Shaping a nanobody against a fungal HPt domain

A phenylalanine on one helix of the target, a fungal HPt domain-containing protein, stands out in this site: side chains from both CDR2 and CDR3 of the starting nanobody gather around it.

Target sequence: MPSDDHNDDGRNATSNLPDLGDAIDKATFGQILEMDDGDDDYDFSRSIVFGFFEQAEETFTDMDEALESKNLEELSRLGHFLKGSSATLGLKKVKDSCEKIQRYGKKENLDGSPQIDEELCLSRITETLKEVKVEYAEAEKTLKKFFNAT

Starting nanobody: QVQLVETGGGLVQAGGSLRLSCAASGRTLRLFPMAWFRQAPGTEREFVALILRGGGTKYADSVKGRFVISRDNDKNMAYLQMNSLKSEDTAIYYCGATRSLDHRLLMEESGYDYWGQGTQVTVSS

The two are predicted to dock like this:
Amino acid sequence: MPSDDHNDDGRNATSNLPDLGDAIDKATFGQILEMDDGDDDYDFSRSIVFGFFEQAEETFTDMDEALESKNLEELSRLGHFLKGSSATLGLKKVKDSCEKIQRYGKKENLDGSPQIDEELCLSRITETLKEVKVEYAEAEKTLKKFFNAT
Amino acid sequence: QVQLVETGGGLVQAGGSLRLSCAASGRTLRLFPMAWFRQAPGTEREFVALILRGGGTKYADSVKGRFVISRDNDKNMAYLQMNSLKSEDTAIYYCGATRSLDHRLLMEESGYDYWGQGTQVTVSS
Repeated sequence: MPSDDHNDDGRNATSNLPDLGDAIDKATFGQILEMDDGDDDYDFSRSIVFGFFEQAEETFTDMDEALESKNLEELSRLGHFLKGSSATLGLKKVKDSCEKIQRYGKKENLDGSPQIDEELCLSRITETLKEVKVEYAEAEKTLKKFFNAT
Repeated sequence: QVQLVETGGGLVQAGGSLRLSCAASGRTLRLFPMAWFRQAPGTEREFVALILRGGGTKYADSVKGRFVISRDNDKNMAYLQMNSLKSEDTAIYYCGATRSLDHRLLMEESGYDYWGQGTQVTVSS
């Protein structure tokens, strides 16, 4: 019985990828590696990923500042920004946590219904920000190990 | 919030060289890619070359081997060394930049938020 778990047909770069755990979507990340012109030296992909690390860490700093100033609108904007960047690299957990921050910053519950209690929104963002930093650290460790081994 | 200014354009004979410069000013924190695009009369703006903050580069096939992009992050400058120029290189050259990370849009005009006014490059026979 064939297994669909080994779907390599349209993604040559993913056939030799190490196990990236749950932190990184192998198929999505493999698409980034294909931008290295087939050399497999990965200089271009490394530049993309390490640029993302710089932006993510700056964004977390901005989120901490926005929390201190209780600026829900800014938190929503920052969550939206990092959600998009994380999605393109295959960081599903980080993407999903950033979407939560985006929704809470819009004064919404996760189902999209209104939440007018701004202190509850801020409290939920505080807890979600702690979670996303842990998820990010796992992804960062995994990807740094990948690029240091190559 | 970010201003881009191109310099270095001009008239050059086929086979010659030019070096374009792009200076970024204003809120340049988190600028990720910087790129050159060009537009000849009656055409759409087309990708020429890009350079990421970390040094990774891509080139359009039509300029590969003749053009070299480089970047000075401390000065917020990008450069395009254009060698072996051909008449089909005649165009207005635009510098673009963005903070956004979306690898699928790096070679697309729509992937860039900030643009300069352009500098004319004319290659005569």

That residue is the target's F44, met by the binder's L50, L52, K58 and L106. Nearby, binder L101 lies against target I48, F52, S85 and L89, while binder R30 and R53 pair with target E58 and E54. Numbering is sequential along each chain and follows no antibody scheme. All structures are predicted, and every effect comes from comparing modelled interfaces rather than from measurement.

The first trial combines the binder substitutions L52->K and G54->S, which are predicted to diminish binding greatly. L52 rests on target F44, S47 and I48, and G54 grazes S47. Lysine may fit poorly on this largely nonpolar patch, but the variant cannot be placed reliably, and either substitution could be responsible. The starting design stays.

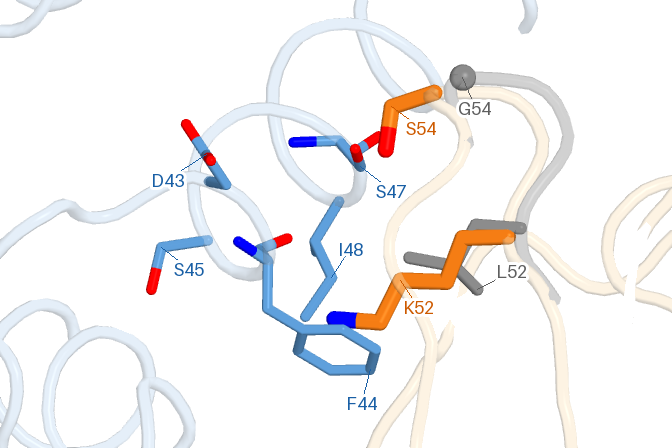
L52->K and G54->S laid onto the earlier pose near target F44, S47 and I48, with old side chains gray, new ones orange and target residues blue. The close-ups each come from a single predicted structure, whose polar contacts are dashed; the text goes by what most predictions agree on, which may be fewer bonds.

G55->Q, in CDR2, leaves predicted binding about unchanged. Like glycine, the glutamine only brushes target S47. Binder G54 gains a backbone hydrogen bond to that serine, while R30 loses its salt bridge to target E58. Glycine is retained.

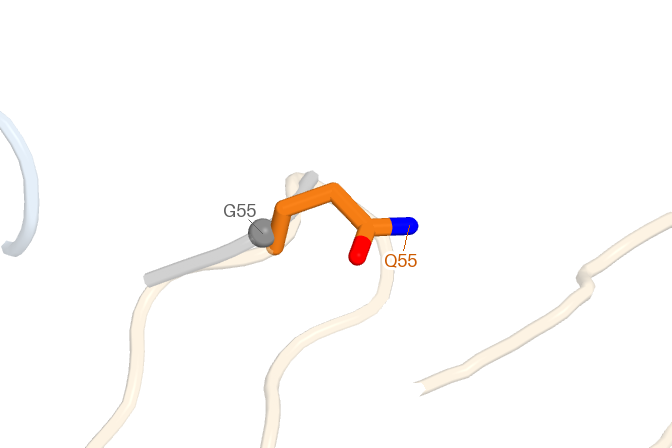
G55->Q, with no target residue close enough to draw.

Next, G54->A is expected to enhance affinity. Alanine packs against target S47, which glycine hardly reached, so its methyl group probably fills a small gap. Elsewhere, binder R30 trades its salt bridge with target E58 for contact with F81, and binder R27 approaches the like-charged target R77. This becomes the best design so far.

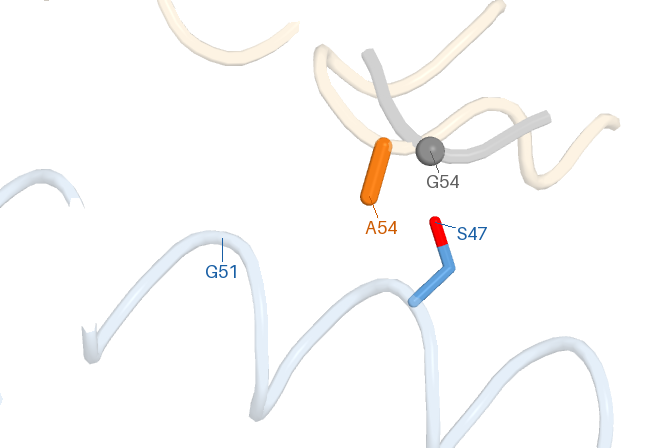
G54->A beside target S47 and G51.

The CDR3 pair R99->Q and L101->I is predicted to stabilize the complex. Position 99 keeps its backbone hydrogen bond to target Q55 and its contact with F81. Position 101 still meets target F52, S85 and T88, but exchanges L89 for Q55. The branching of isoleucine may suit this surface, though neither substitution can be credited alone. Both are carried forward.

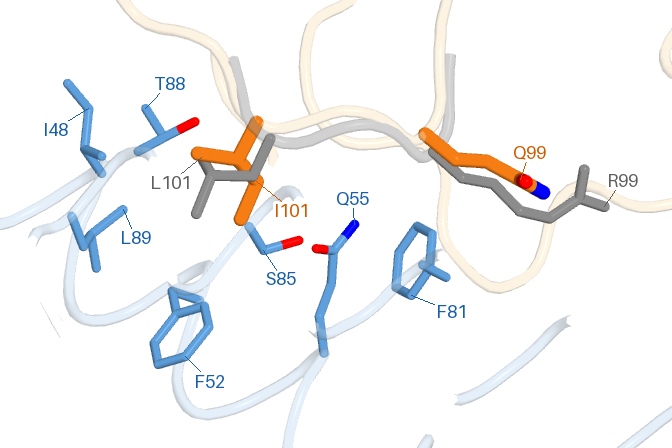
R99->Q and L101->I among target F52, Q55, F81, S85 and L89.

Together, P33->N, M107->L and E108->R are predicted to boost binding greatly. Positions 33 and 108 have no lasting target contact before or after, and 107 only skims target M35. However, binder I101 gains packing against target T88 and L89, binder R27 no longer sits near target R77, and binder R30 loses hydrogen bonds to target Q55 and T59. The benefit may be indirect, arising from how the loops settle. All three join the best design so far.

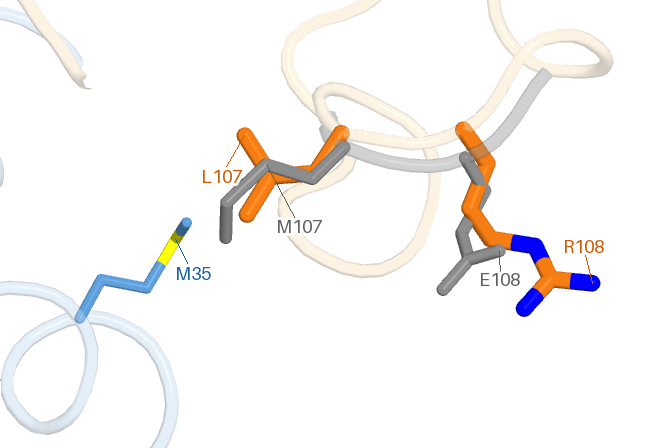
M107->L and E108->R, with target M35.

The calculation disfavors the next pair, L52->I and T57->D. Isoleucine covers target F44, S47 and I48 as leucine did, position 57 stays at the fringe of F44, and binder A54 even gains contact with target F50. These contacts do not explain the setback, and the pair is dropped.

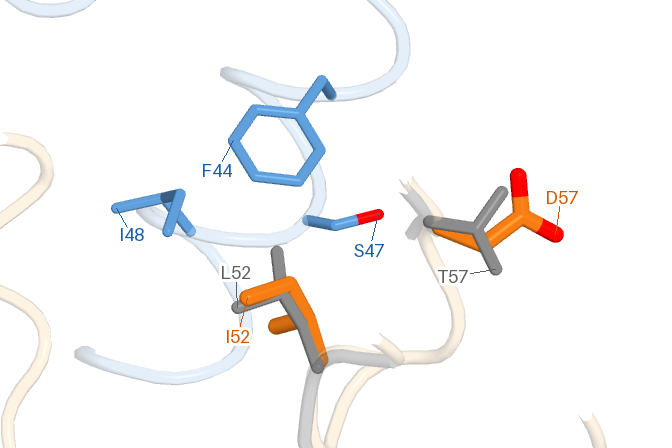
L52->I and T57->D near target F44, S47 and I48.

With H103->P, expected affinity holds steady. Proline lies against target I32 and M35 just as histidine does, and binder D102 adds contact with target T88. The polar ring of histidine therefore seems dispensable, but with nothing gained, H103 remains.

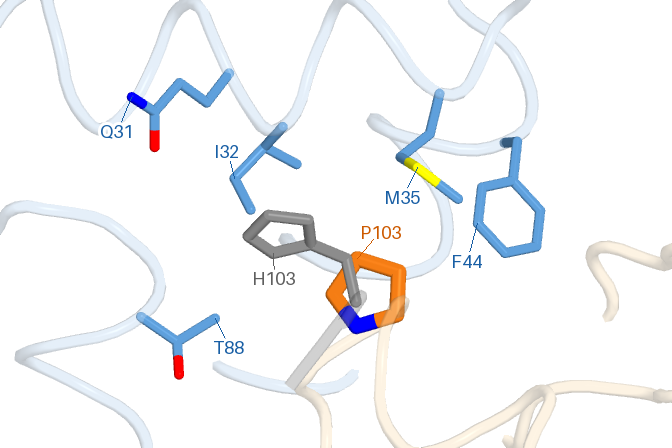
H103->P facing target I32, M35 and T88.

R53->E with G55->L is predicted to destabilize the complex severely. R53 forms salt bridges with target E54 and E58, whereas glutamate puts a negative charge beside E54. Position 55 also loses its backbone hydrogen bond to target S47, and binder I101 loses contact with target T88. Charge repulsion is a likely cause, though the leucine may contribute. Neither is kept.

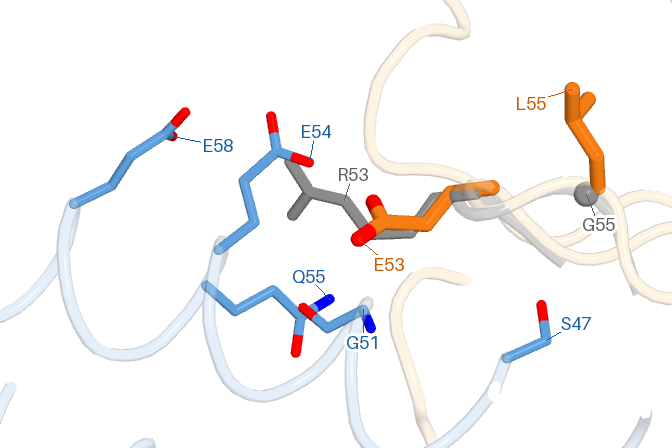
R53->E and G55->L near target S47, G51, E54 and E58.

Reverting one residue, I101->L, makes little difference to predicted binding. Of the target's F52, S85, T88 and L89, leucine keeps only F52, while binder D102 picks up T88. Either isomer apparently serves in this background, a reason not to attribute the earlier paired gain to isoleucine alone. I101 stays.

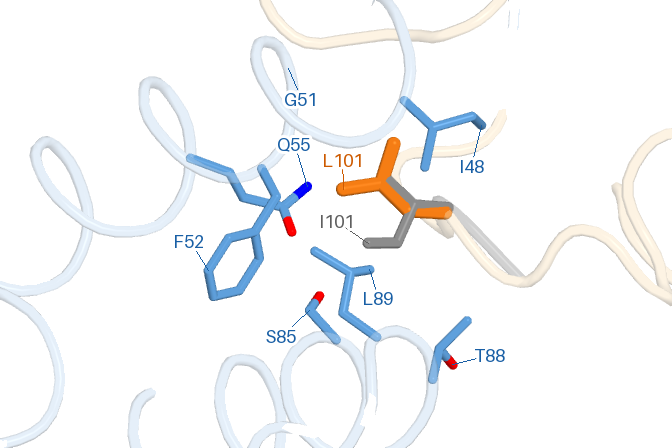
I101->L among target F52, S85, T88 and L89.

The substitution T57->W is neutral in the calculation. Despite its size, tryptophan makes no more than the glancing contact with target F44 that threonine made. The side chain probably points away from the interface, and it is not adopted.

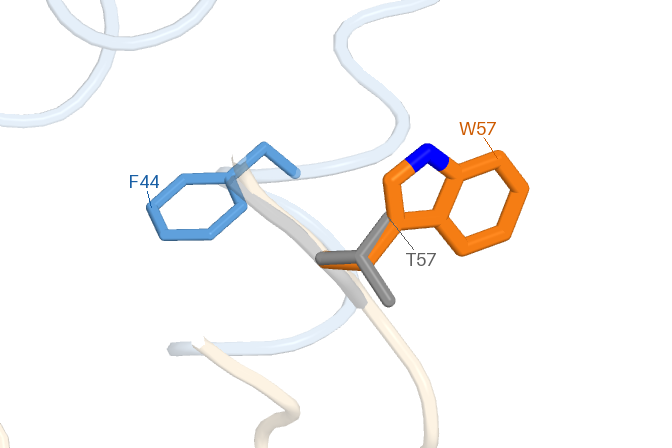
T57->W beside target F44.

In CDR1, T28->P is expected to leave affinity much as it is. Neither residue holds a contact with the target, and the loop appears to accept the rigid proline. The best design so far is unchanged.

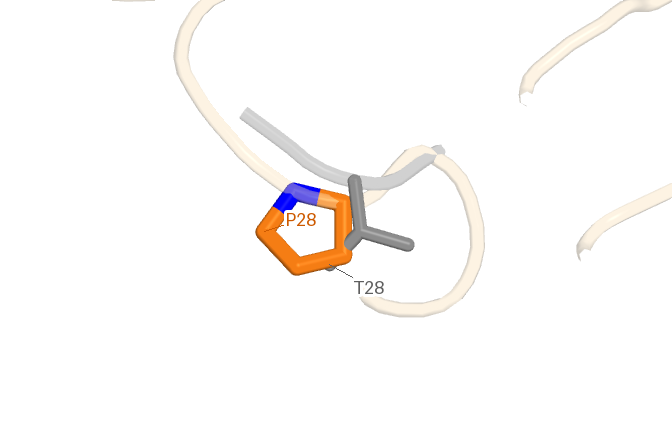
T28->P, with no target residue within drawing range.

A trial of L31->N, I101->N and L107->I is predicted to diminish binding sharply. N101 hydrogen-bonds to target S85 but gives up the packing against F52, S85, T88 and L89. Positions 31 and 107 lose their faint contacts, binder R53 loses target G51 and E54, and binder K58 stops packing against target M35. A polar amide plausibly makes a poor replacement for a buried hydrocarbon, although its effect is not isolated. All three are discarded.

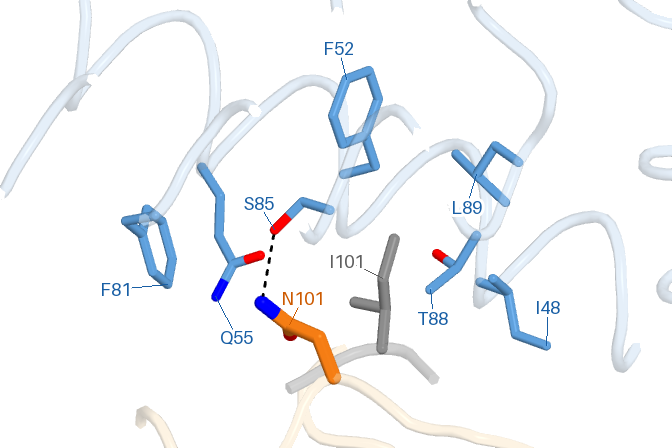
I101->N surrounded by target F52, S85, T88 and L89.

G56->D, T57->Q and I101->V are strongly disfavored by the calculation. Valine preserves the contacts of isoleucine, and position 57 remains peripheral. D56 touches target F44 and hydrogen-bonds to S47, but binder L52 and A54 both lose their packing against that serine. This suggests that a side chain at 56 disturbs the close fit of CDR2. The set is not kept.

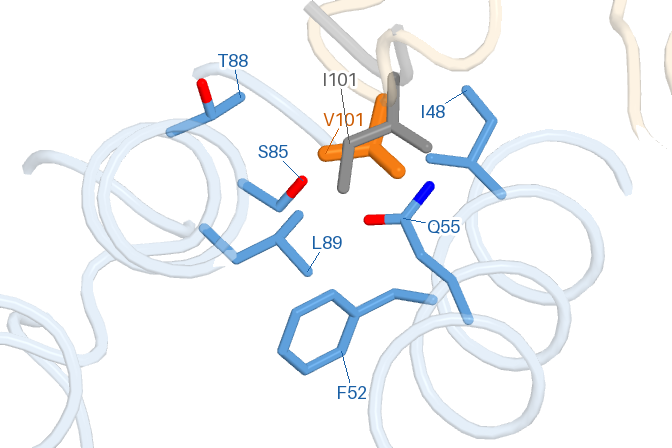
I101->V against target F52, S85, T88 and L89.

Pairing Q99->R with H103->Y has no clear effect on predicted stability. Arginine keeps the contact with target F81 and the bond to Q55, which uses the backbone and so needs no particular side chain. Tyrosine adds target Q31 and T88 to I32 and M35, yet the wider footprint brings no evident benefit. Q99 and H103 stay.

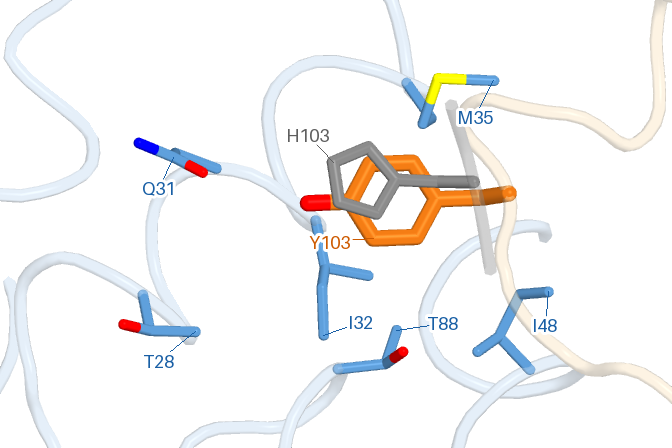
H103->Y near target Q31, I32, M35 and T88.

The combination G56->L, T57->S and I101->M is expected to reduce affinity substantially. L56 packs against target D43, F44 and S47 but lacks the backbone hydrogen bond glycine made to S47, and S57 makes no lasting contact. M101 leaves the patch around target F52 for G51, and binder K58 loses its hold on target M35. Either loop could account for the loss, and the variant is set aside.

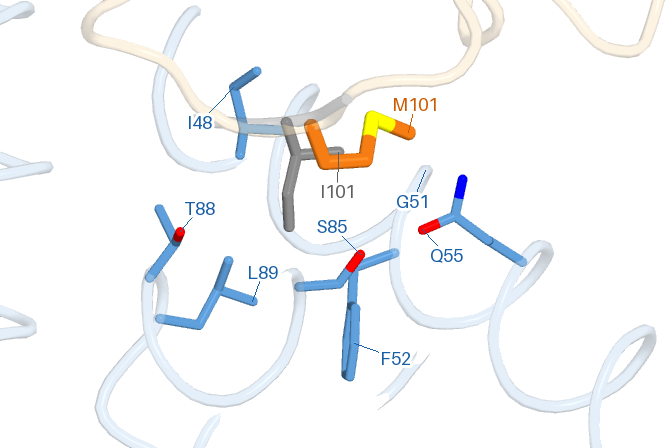
I101->M with target G51, F52, S85 and L89.

Introducing L31->H, R53->Y and L106->M is predicted to destabilize the complex. Where both leucines made only slight contact, H31 meets target E54, Q55 and E58, hydrogen-bonding to the last, and M106 lies on target F44 and I48. Y53, however, loses the target altogether. The missing arginine salt bridges probably outweigh the additions, and none of the three is kept.

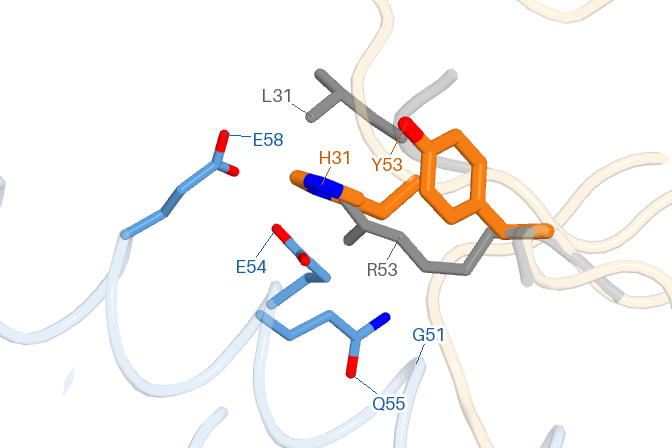
R53->Y and L31->H near target G51, E54, Q55 and E58.

For A54->V with D102->N, the prediction is greatly diminished binding. A54 sits against target S47 and D102 just reaches target T88, but the variant has no dependable pose for comparison. Valine may be too bulky where alanine fits, though a role for asparagine cannot be excluded. Both are dropped.

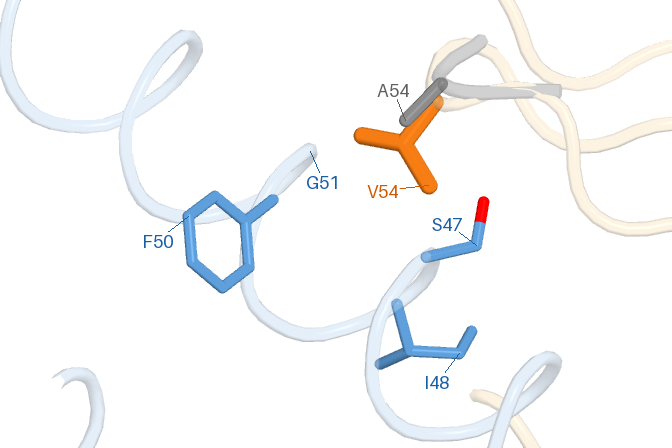
A54->V laid onto the earlier pose near target S47, I48, F50 and G51.

L52->D with L107->F leaves expected affinity about level. Aspartate gives up target F44 but still packs against S47 and I48 and adds a hydrogen bond to S47. F107 settles onto target M35, which leucine only skimmed, as binder K58 loses its packing there. Gains and losses may cancel, and the pair is not adopted.

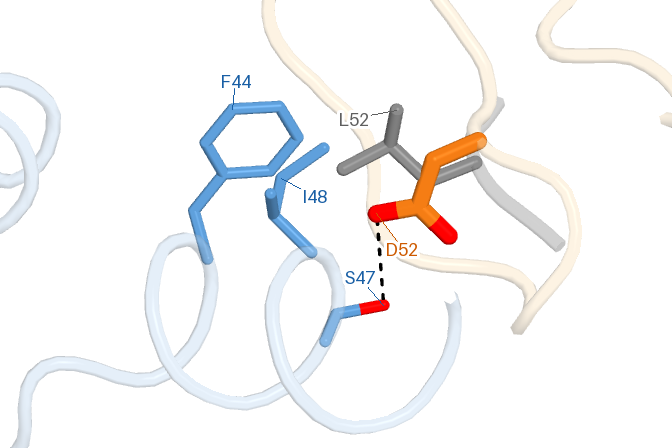
L52->D beside target F44, S47 and I48.

The best design overall comes from the fifth trial and carries P33->N, G54->A, R99->Q, L101->I, M107->L and E108->R. It is predicted to bind far better than the start, with a confidently modelled interface.

Final nanobody: QVQLVETGGGLVQAGGSLRLSCAASGRTLRLFNMAWFRQAPGTEREFVALILRAGGTKYADSVKGRFVISRDNDKNMAYLQMNSLKSEDTAIYYCGATQSIDHRLLLRESGYDYWGQGTQVTVSS

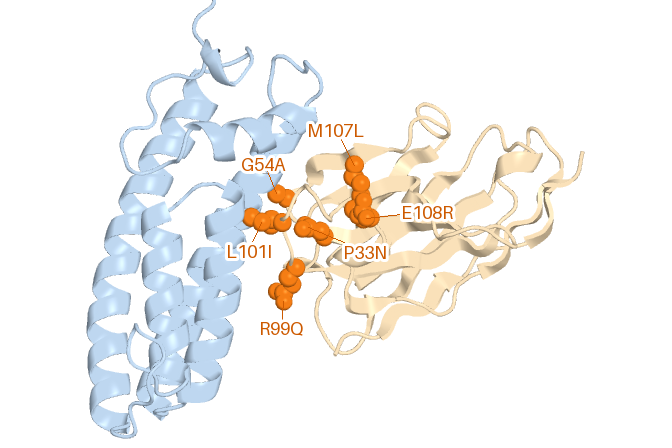
The whole final complex, with the target pale blue, the binder pale orange and side chains that differ from the start as orange spheres.

Against this target, the predictions favor a compact CDR2 fitted around the target's S47: alanine at binder position 54, followed by glycines whose backbones hydrogen-bond to the serine. They favor arginine at 53 facing target E54 and E58, and isoleucine or leucine at 101 against target F52. Binder L50, L52 and K58 cover target F44, although aspartate at 52 is tolerated alongside F107. Position 99 takes glutamine or arginine, and 103 accepts several ring-shaped side chains against target I32 and M35. N33, L107 and R108 are favored as a group despite little direct contact.

The calculation disfavors variants that replace R53, add a side chain at 56, put serine or valine at 54, put lysine or isoleucine at 52, or put asparagine or methionine at 101. Each of these warnings is an inference from combined substitutions. Extra bulk at 57 or 103 brings no predicted gain.